Mutating a nanobody against a LytTR-type domain

The surface this nanobody covers is a patchwork of loops, strand edges and helix, with exposed hydrophobic side chains around an aspartate. It belongs to an HTH LytTR-type domain-containing protein from Cytophagales. Nothing here is measured in a lab: structures and outcomes alike are computed.

Target sequence: MNHFSLSQHPGVHIGAHTRVQITEIVYCEGDRNYTHVHFVRRPKLTLSVTMRVLHERLGEQGFLRISRSAVVNLDYIAHYDSRQVILRNGLALPIARRRRKQVQSALESIF

Starting nanobody sequence: EVQLVESGGGLVQPGGSLRLSCAASGFDFELYAIAWFRQAPGKEREGVSGIRALGGKTYYADSVKGRFTISSDNAKNTVYLQMNSLRPEDTAVYYCARQARVLRLNLDPSNYGYWGKGTLVTVSS

Predicted complex (target, then binder):
């Protein structure tokens, strides 16, 4: 038996009636009381939850908060430096100045 | 489709050497951690060594440190495990695996979601 497969997780519940596979999510964008979930192959979804709550629902591993308004899926990082993360779709997302040290430390521990 | 194909296994005498290869395809080779695991008859699968090409990080189980070296050839999308000073205890089927997500490099098999079919290494007189 392959105990390495955690039941082939059927997706993560991110809102009232919405379950998605983590691999579909590119990044999450905060907008005051709303969070926009950006996907690889489907239209973005807007949820009435905070970035913090959504990040907790997604699980902390594999996602990195780089600013008040952005959580990125590490699977989609193309490049990064001290000021920004560039995603595989070409989008550049700034790293908050107050978070530079901790974000850099997290990225260095992984890469 | 993610594929991992191991090769290089065989029969070798104690103290000998082998080099295993893992040819990878279907994913961003440099981004994801790739690791070797091994399973001897009647035992649980255990981690041996891992690498992430982006950043050049490597990790070794204590039992193989100083004897085994993991490396990659990014142009060929291939990971190598150079196994020196082999012992009978190293006898196992060796599997190449890719981490399911981009996470800190580790040898926890529950974090690996894609597996090759394995290559047999036998260390015997």

Numbering is sequential along each chain, not by an antibody scheme. At the start, the binder's CDR1 lies over target Asp75 and Phe111, CDR2 meets the stretch from Glu108 to Phe111, and CDR3 runs past Gln61, Asn73 and Asp75. All mutations are in the binder, and each trial is made from and compared with the best design so far.

Trial 1 combines Y32F in CDR1 with P109L in CDR3. Tyr32 rests on target Asp75 and hydrogen-bonds to it, while Pro109 has no steady contact. Our model estimates that the pair boosts binding, and both are carried forward. Phe32 still rests on Asp75, and Leu109 makes no lasting contact. The hydrogen bond appears dispensable, but the contacts do not explain the gain, and neither mutation can take the credit alone.

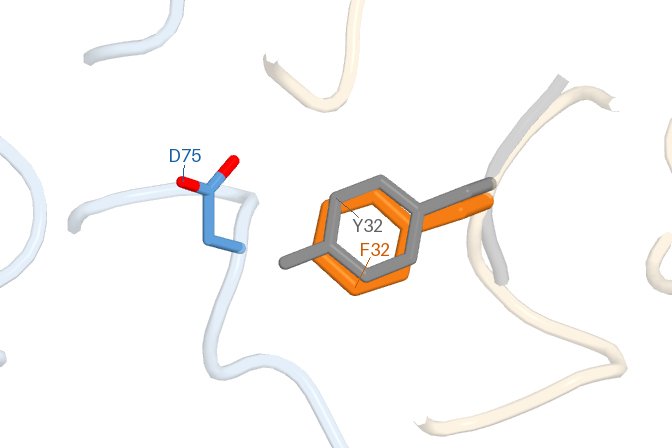
Y32F beside target Asp75, with the old side chain gray, the new one orange and target residues blue. The close-ups each come from a single predicted structure, whose polar contacts are dashed; some don't hold up in repeat predictions, and the text doesn't count them.

Trial 2 makes L54R and G55A in CDR2, where Leu54 leans on target Phe111 and Gly55 grazes it. Once these are introduced, the nanobody is predicted to bind more weakly. Arg54 leaves Phe111 to hydrogen-bond with the target's Ala78 backbone, while Ala55 still only grazes the ring. Losing a hydrophobic contact may be the cost, though the two mutations are not separated.

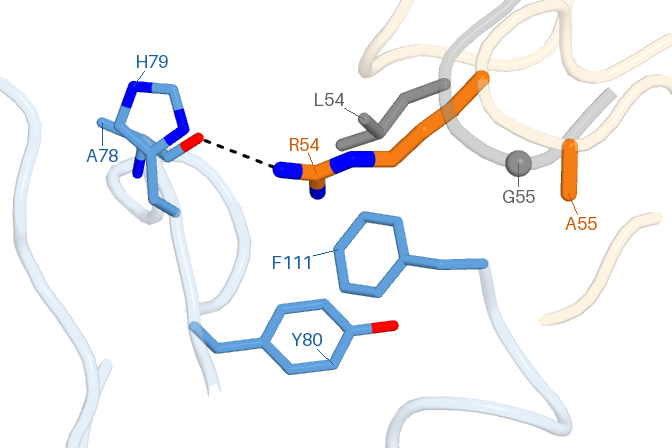
L54R and G55A with target Ala78, His79, Tyr80 and Phe111.

Trial 3 tests L54M, again replacing the leucine against target Phe111. The computed binding call is a gain, and Met54 is kept. It touches the same ring, so its flexible, sulfur-containing chain may simply fit the aromatic surface better.

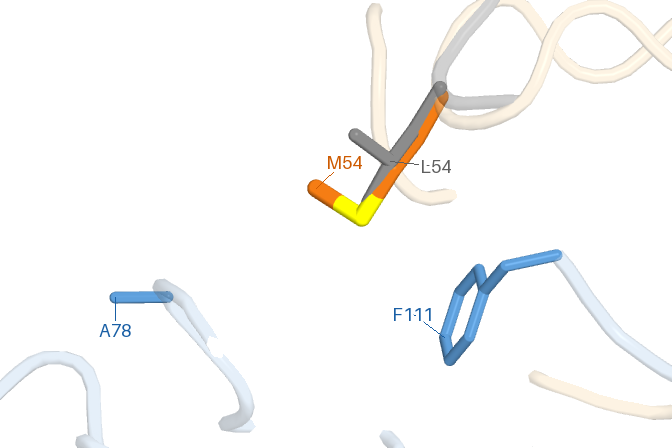
L54M with target Ala78 and Phe111.

Trial 4 is L31I in CDR1, where Leu31 spans target Asp75 and Phe111. Our model estimates that binding hardly changes, so leucine stays. Ile31 holds Phe111 but loses Asp75, suggesting that an aliphatic side chain of equal size is enough here.

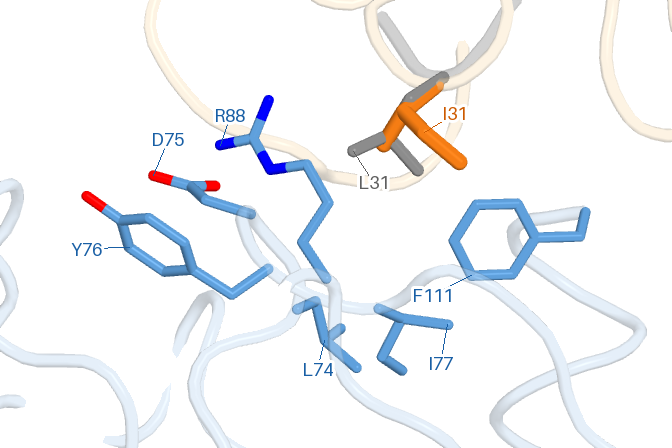
L31I with target Leu74 through Ile77, Arg88 and Phe111.

Trial 5 is Y114I in CDR3, whose tyrosine just brushes target Leu6. With it, the nanobody is predicted to bind neither more tightly nor more weakly, and Tyr114 remains. Ile114 has no persistent contact, so that light touch probably contributes little.

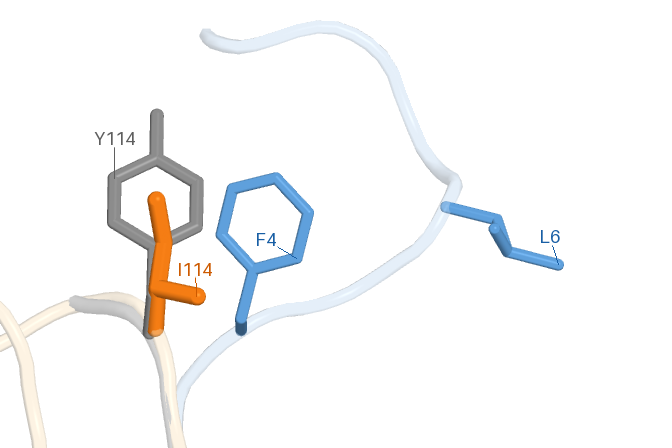
Y114I with target Phe4 and Leu6.

Trial 6 is V102P in CDR3. Val102 nestles against target Leu74, Asp75 and Phe111, and its backbone hydrogen-bonds to Asp75. The predicted result is a large loss. The variant cannot be placed reliably on the target. Proline lacks an amide hydrogen and constrains the backbone, so it likely breaks that bond and may distort the loop.

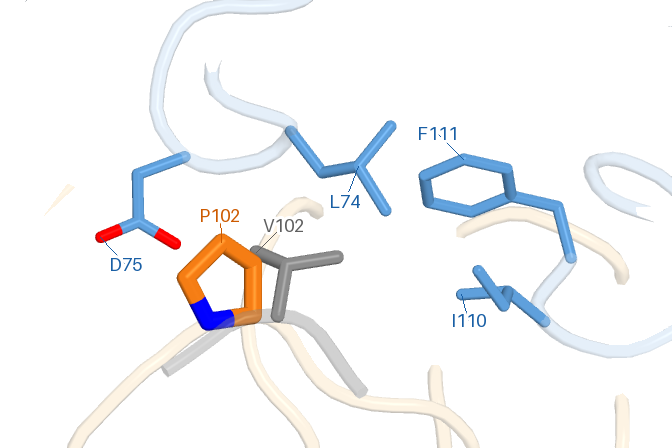
V102P laid onto the earlier design's pose, with target Leu74, Asp75, Ile110 and Phe111.

Trial 7 pairs R52T with K57H in CDR2. Arg52 hydrogen-bonds to the target's Ile110 backbone and touches Phe111; Lys57 bonds to the Glu108 backbone and lies along Ser109, Ile110 and Phe111. Our model estimates that the pair sharply diminishes binding. No dependable complex emerges. Carbonyls exposed at a helix end suit long, positive donors, and these shorter replacements may not reach them, though the blame cannot be divided.

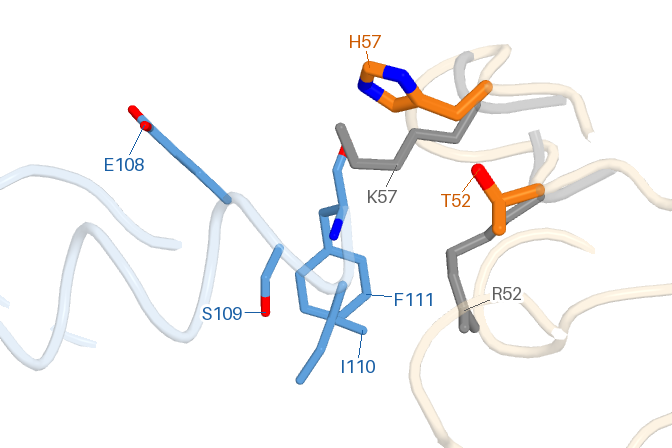
K57H and R52T laid onto the earlier design's pose, with target Glu108 through Phe111.

Trial 8 is Y114M, replacing the tyrosine that skims target Leu6. Once it is introduced, expected binding is about the same, and it is not kept. Met114 reaches target Phe4, while binder Arg101 slips off target Ile22. These changes may cancel, or both may be minor.

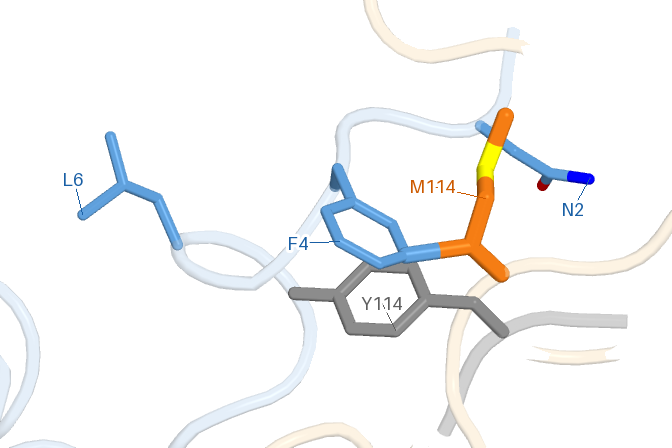
Y114M with target Asn2, Phe4 and Leu6.

Trial 9 combines L31V with L103G in CDR3. Leu31 contacts target Asp75 and Phe111, and Leu103 rests on Gln61. The computed call is a loss. Val31 only brushes its surroundings, and Gly103 gives up Gln61, faintly touching target Ile110 instead. Binder Arg104 gains contact with target Ser109, but thinner packing at either mutated site could outweigh that.

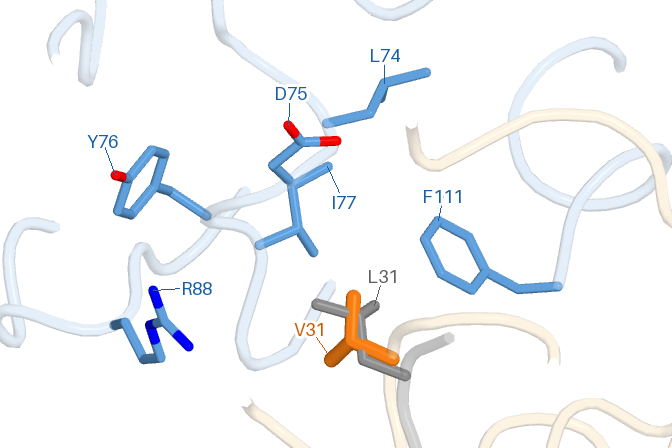
L31V with target Leu74 through Ile77, Arg88 and Phe111.

Trial 10 is R101L in CDR3. Arg101 forms a salt bridge with target Asp75, hydrogen-bonds to Asn73 and the Gly62 backbone, and lies against Ile22. Our model estimates that binding falls steeply. The position of the variant on the target becomes uncertain. Leucine offers neither charge nor side-chain donors, so the polar network is probably what it misses.

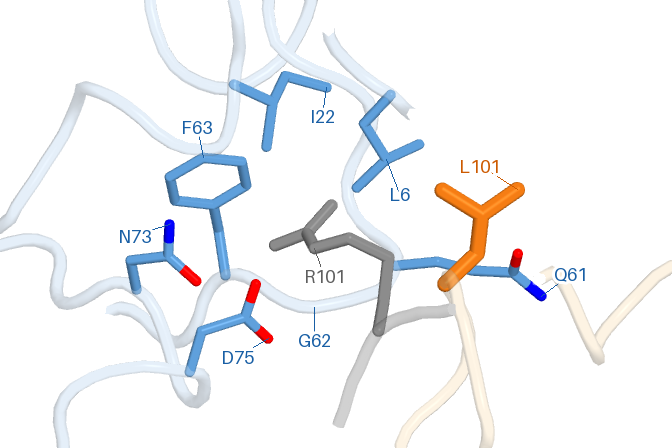
R101L laid onto the earlier design's pose, with target residues including Ile22, Gly62, Asn73 and Asp75.

Trial 11 is L31F, at the leucine touching target Asp75 and Phe111. With it, the nanobody becomes a much weaker binder in the prediction. Phe31 keeps both contacts and adds target Ile77, but binder Phe32 loses its hold on Asp75. The rigid ring may disturb how CDR1 sits, so added contact need not mean a better fit.

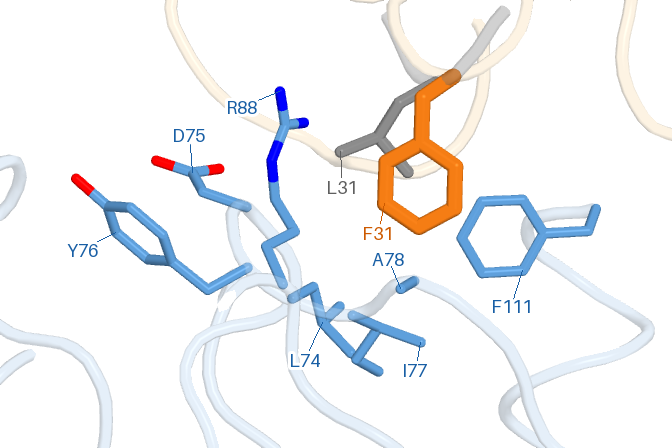
L31F with target Leu74 through Ala78, Arg88 and Phe111.

Trial 12 is R52M, changing only the arginine that bonds to the target's Ile110 backbone and touches Phe111. The predicted call is a large loss. No well-defined complex is found. Methionine is long enough for packing but cannot donate a hydrogen bond, which suggests that the charged head matters and that losing Arg52 could be enough to explain trial 7.

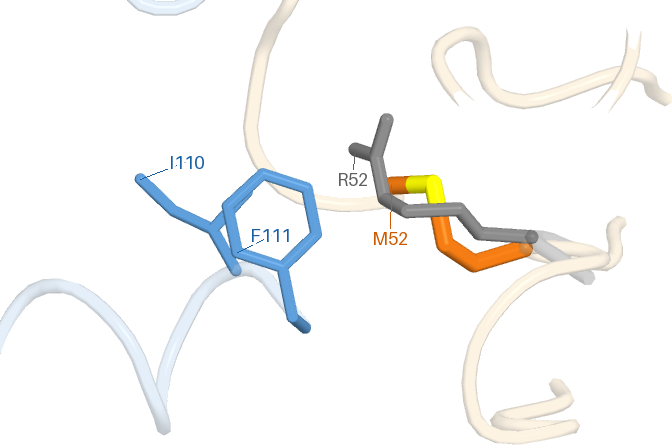
R52M laid onto the earlier design's pose, with target Ile110 and Phe111.

Trial 13 is L103I, at the leucine resting on target Gln61. Our model estimates that it strengthens binding, and it joins the best design so far. Ile103 has the same partner, so the contacts give no clear reason. Branching closer to the backbone might steady CDR3.

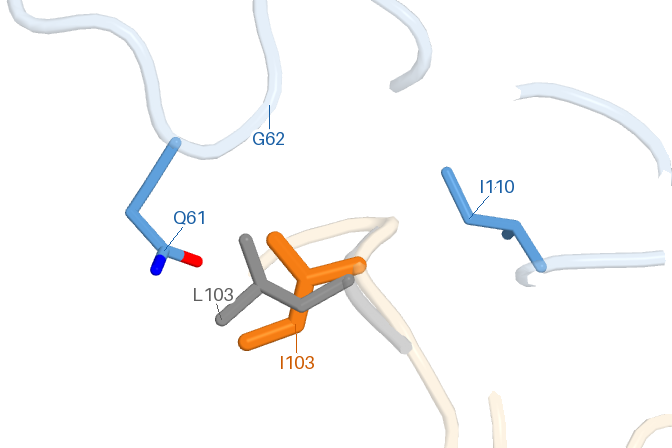
L103I with target Gln61, Gly62 and Ile110.

Trial 14 is L31W, once more at the leucine over target Asp75 and Phe111. Once it is introduced, the nanobody is expected to be a weaker binder. Trp31 leaves Asp75, touches target Ile77, Tyr80 and Phe111, and hydrogen-bonds to the Leu74 backbone. Aromatic rings seem to fit poorly here, although that new bond may be why tryptophan costs less than phenylalanine.

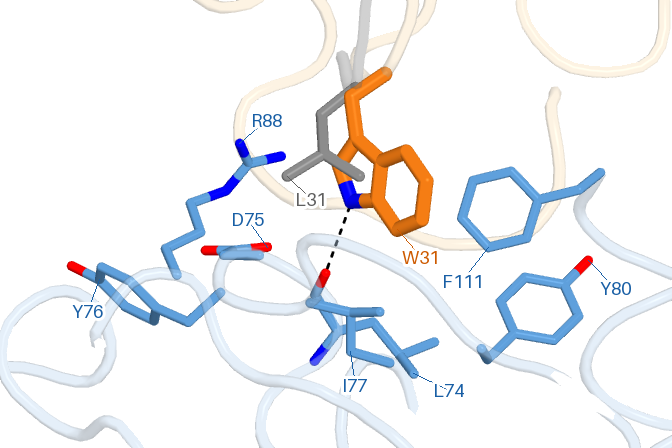
L31W with target Leu74 through Ile77, Tyr80, Arg88 and Phe111.

Trial 15 is Y114K, at a tyrosine that now sits against target Leu6. The computed call is a large loss. The variant has no trustworthy placement. Since isoleucine and methionine are tolerated in an earlier design, the likely trouble is a charge near hydrophobic Phe4 and Leu6, or an effect on the loop itself.

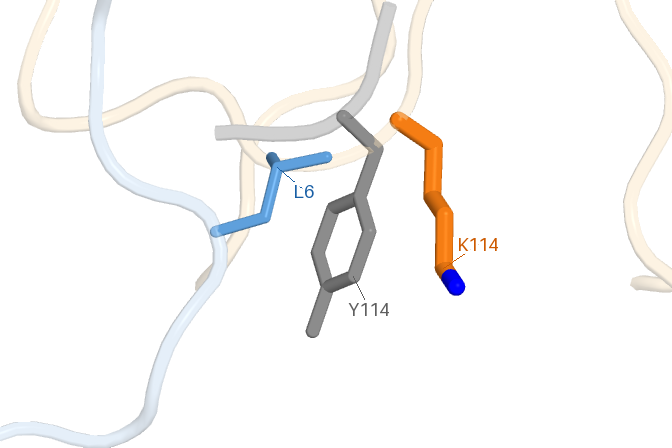
Y114K with target Leu6.

Trial 16 is Y112W in CDR3, where Tyr112 lightly touches target Phe4. Our model estimates that binding is essentially unchanged, and tyrosine stays. Trp112 makes no consistent contact, suggesting that this position is peripheral.

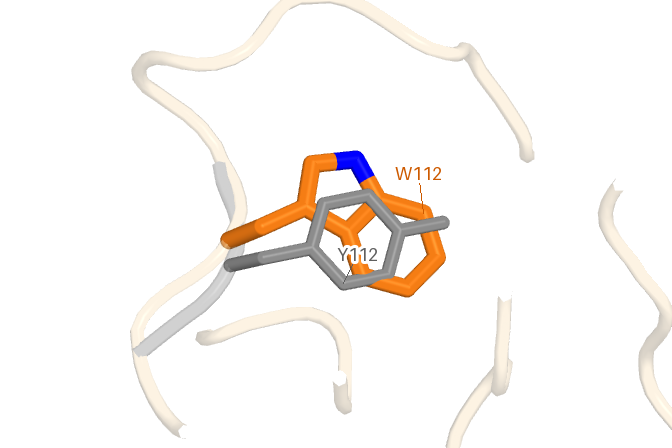
Y112W, with no target residue close enough to be drawn.

The overall best design comes from trial 13 and carries Y32F, L54M, L103I and P109L. It is predicted to bind far better than the starting nanobody, with a confidently modelled interface.

Final nanobody sequence: EVQLVESGGGLVQPGGSLRLSCAASGFDFELFAIAWFRQAPGKEREGVSGIRAMGGKTYYADSVKGRFTISSDNAKNTVYLQMNSLRPEDTAVYYCARQARVIRLNLDLSNYGYWGKGTLVTVSS

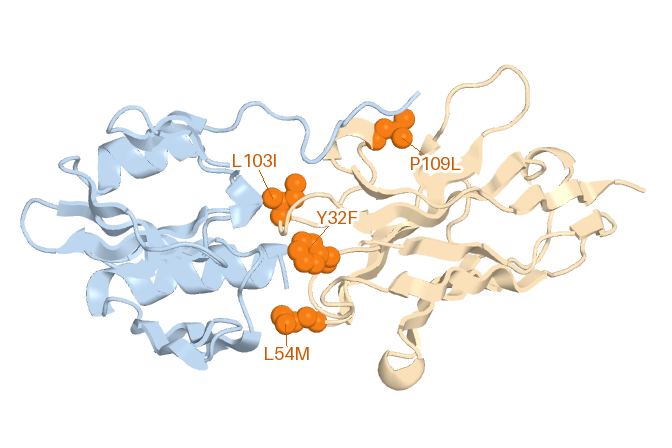
The final complex, with the target pale blue, the binder pale orange and side chains that differ from the start as orange spheres.

The predictions favor a binder anchored on target Asp75 and the stretch ending in Phe111. On the binder, keep Arg101 for its salt bridge to Asp75 and hydrogen bond to Asn73, and Val102 for its packing and backbone bond. Keep Arg52 as a donor to the target's Ile110 backbone. Lys57 plays a similar part at Glu108, although it is never tested alone.

Around these anchors, the predictions favor hydrophobic side chains that fit closely: leucine or isoleucine at binder position 31, methionine at 54 against target Phe111, and isoleucine at 103 against Gln61. Phe32 and Leu109 are supported only as a pair. Position 112 accepts either aromatic tried, and 114 accepts several uncharged, hydrophobic residues. The predictions argue against aromatics at 31, proline at 102, lysine at 114, nonpolar replacements for either anchoring arginine, and the pairs L54R with G55A and L31V with L103G.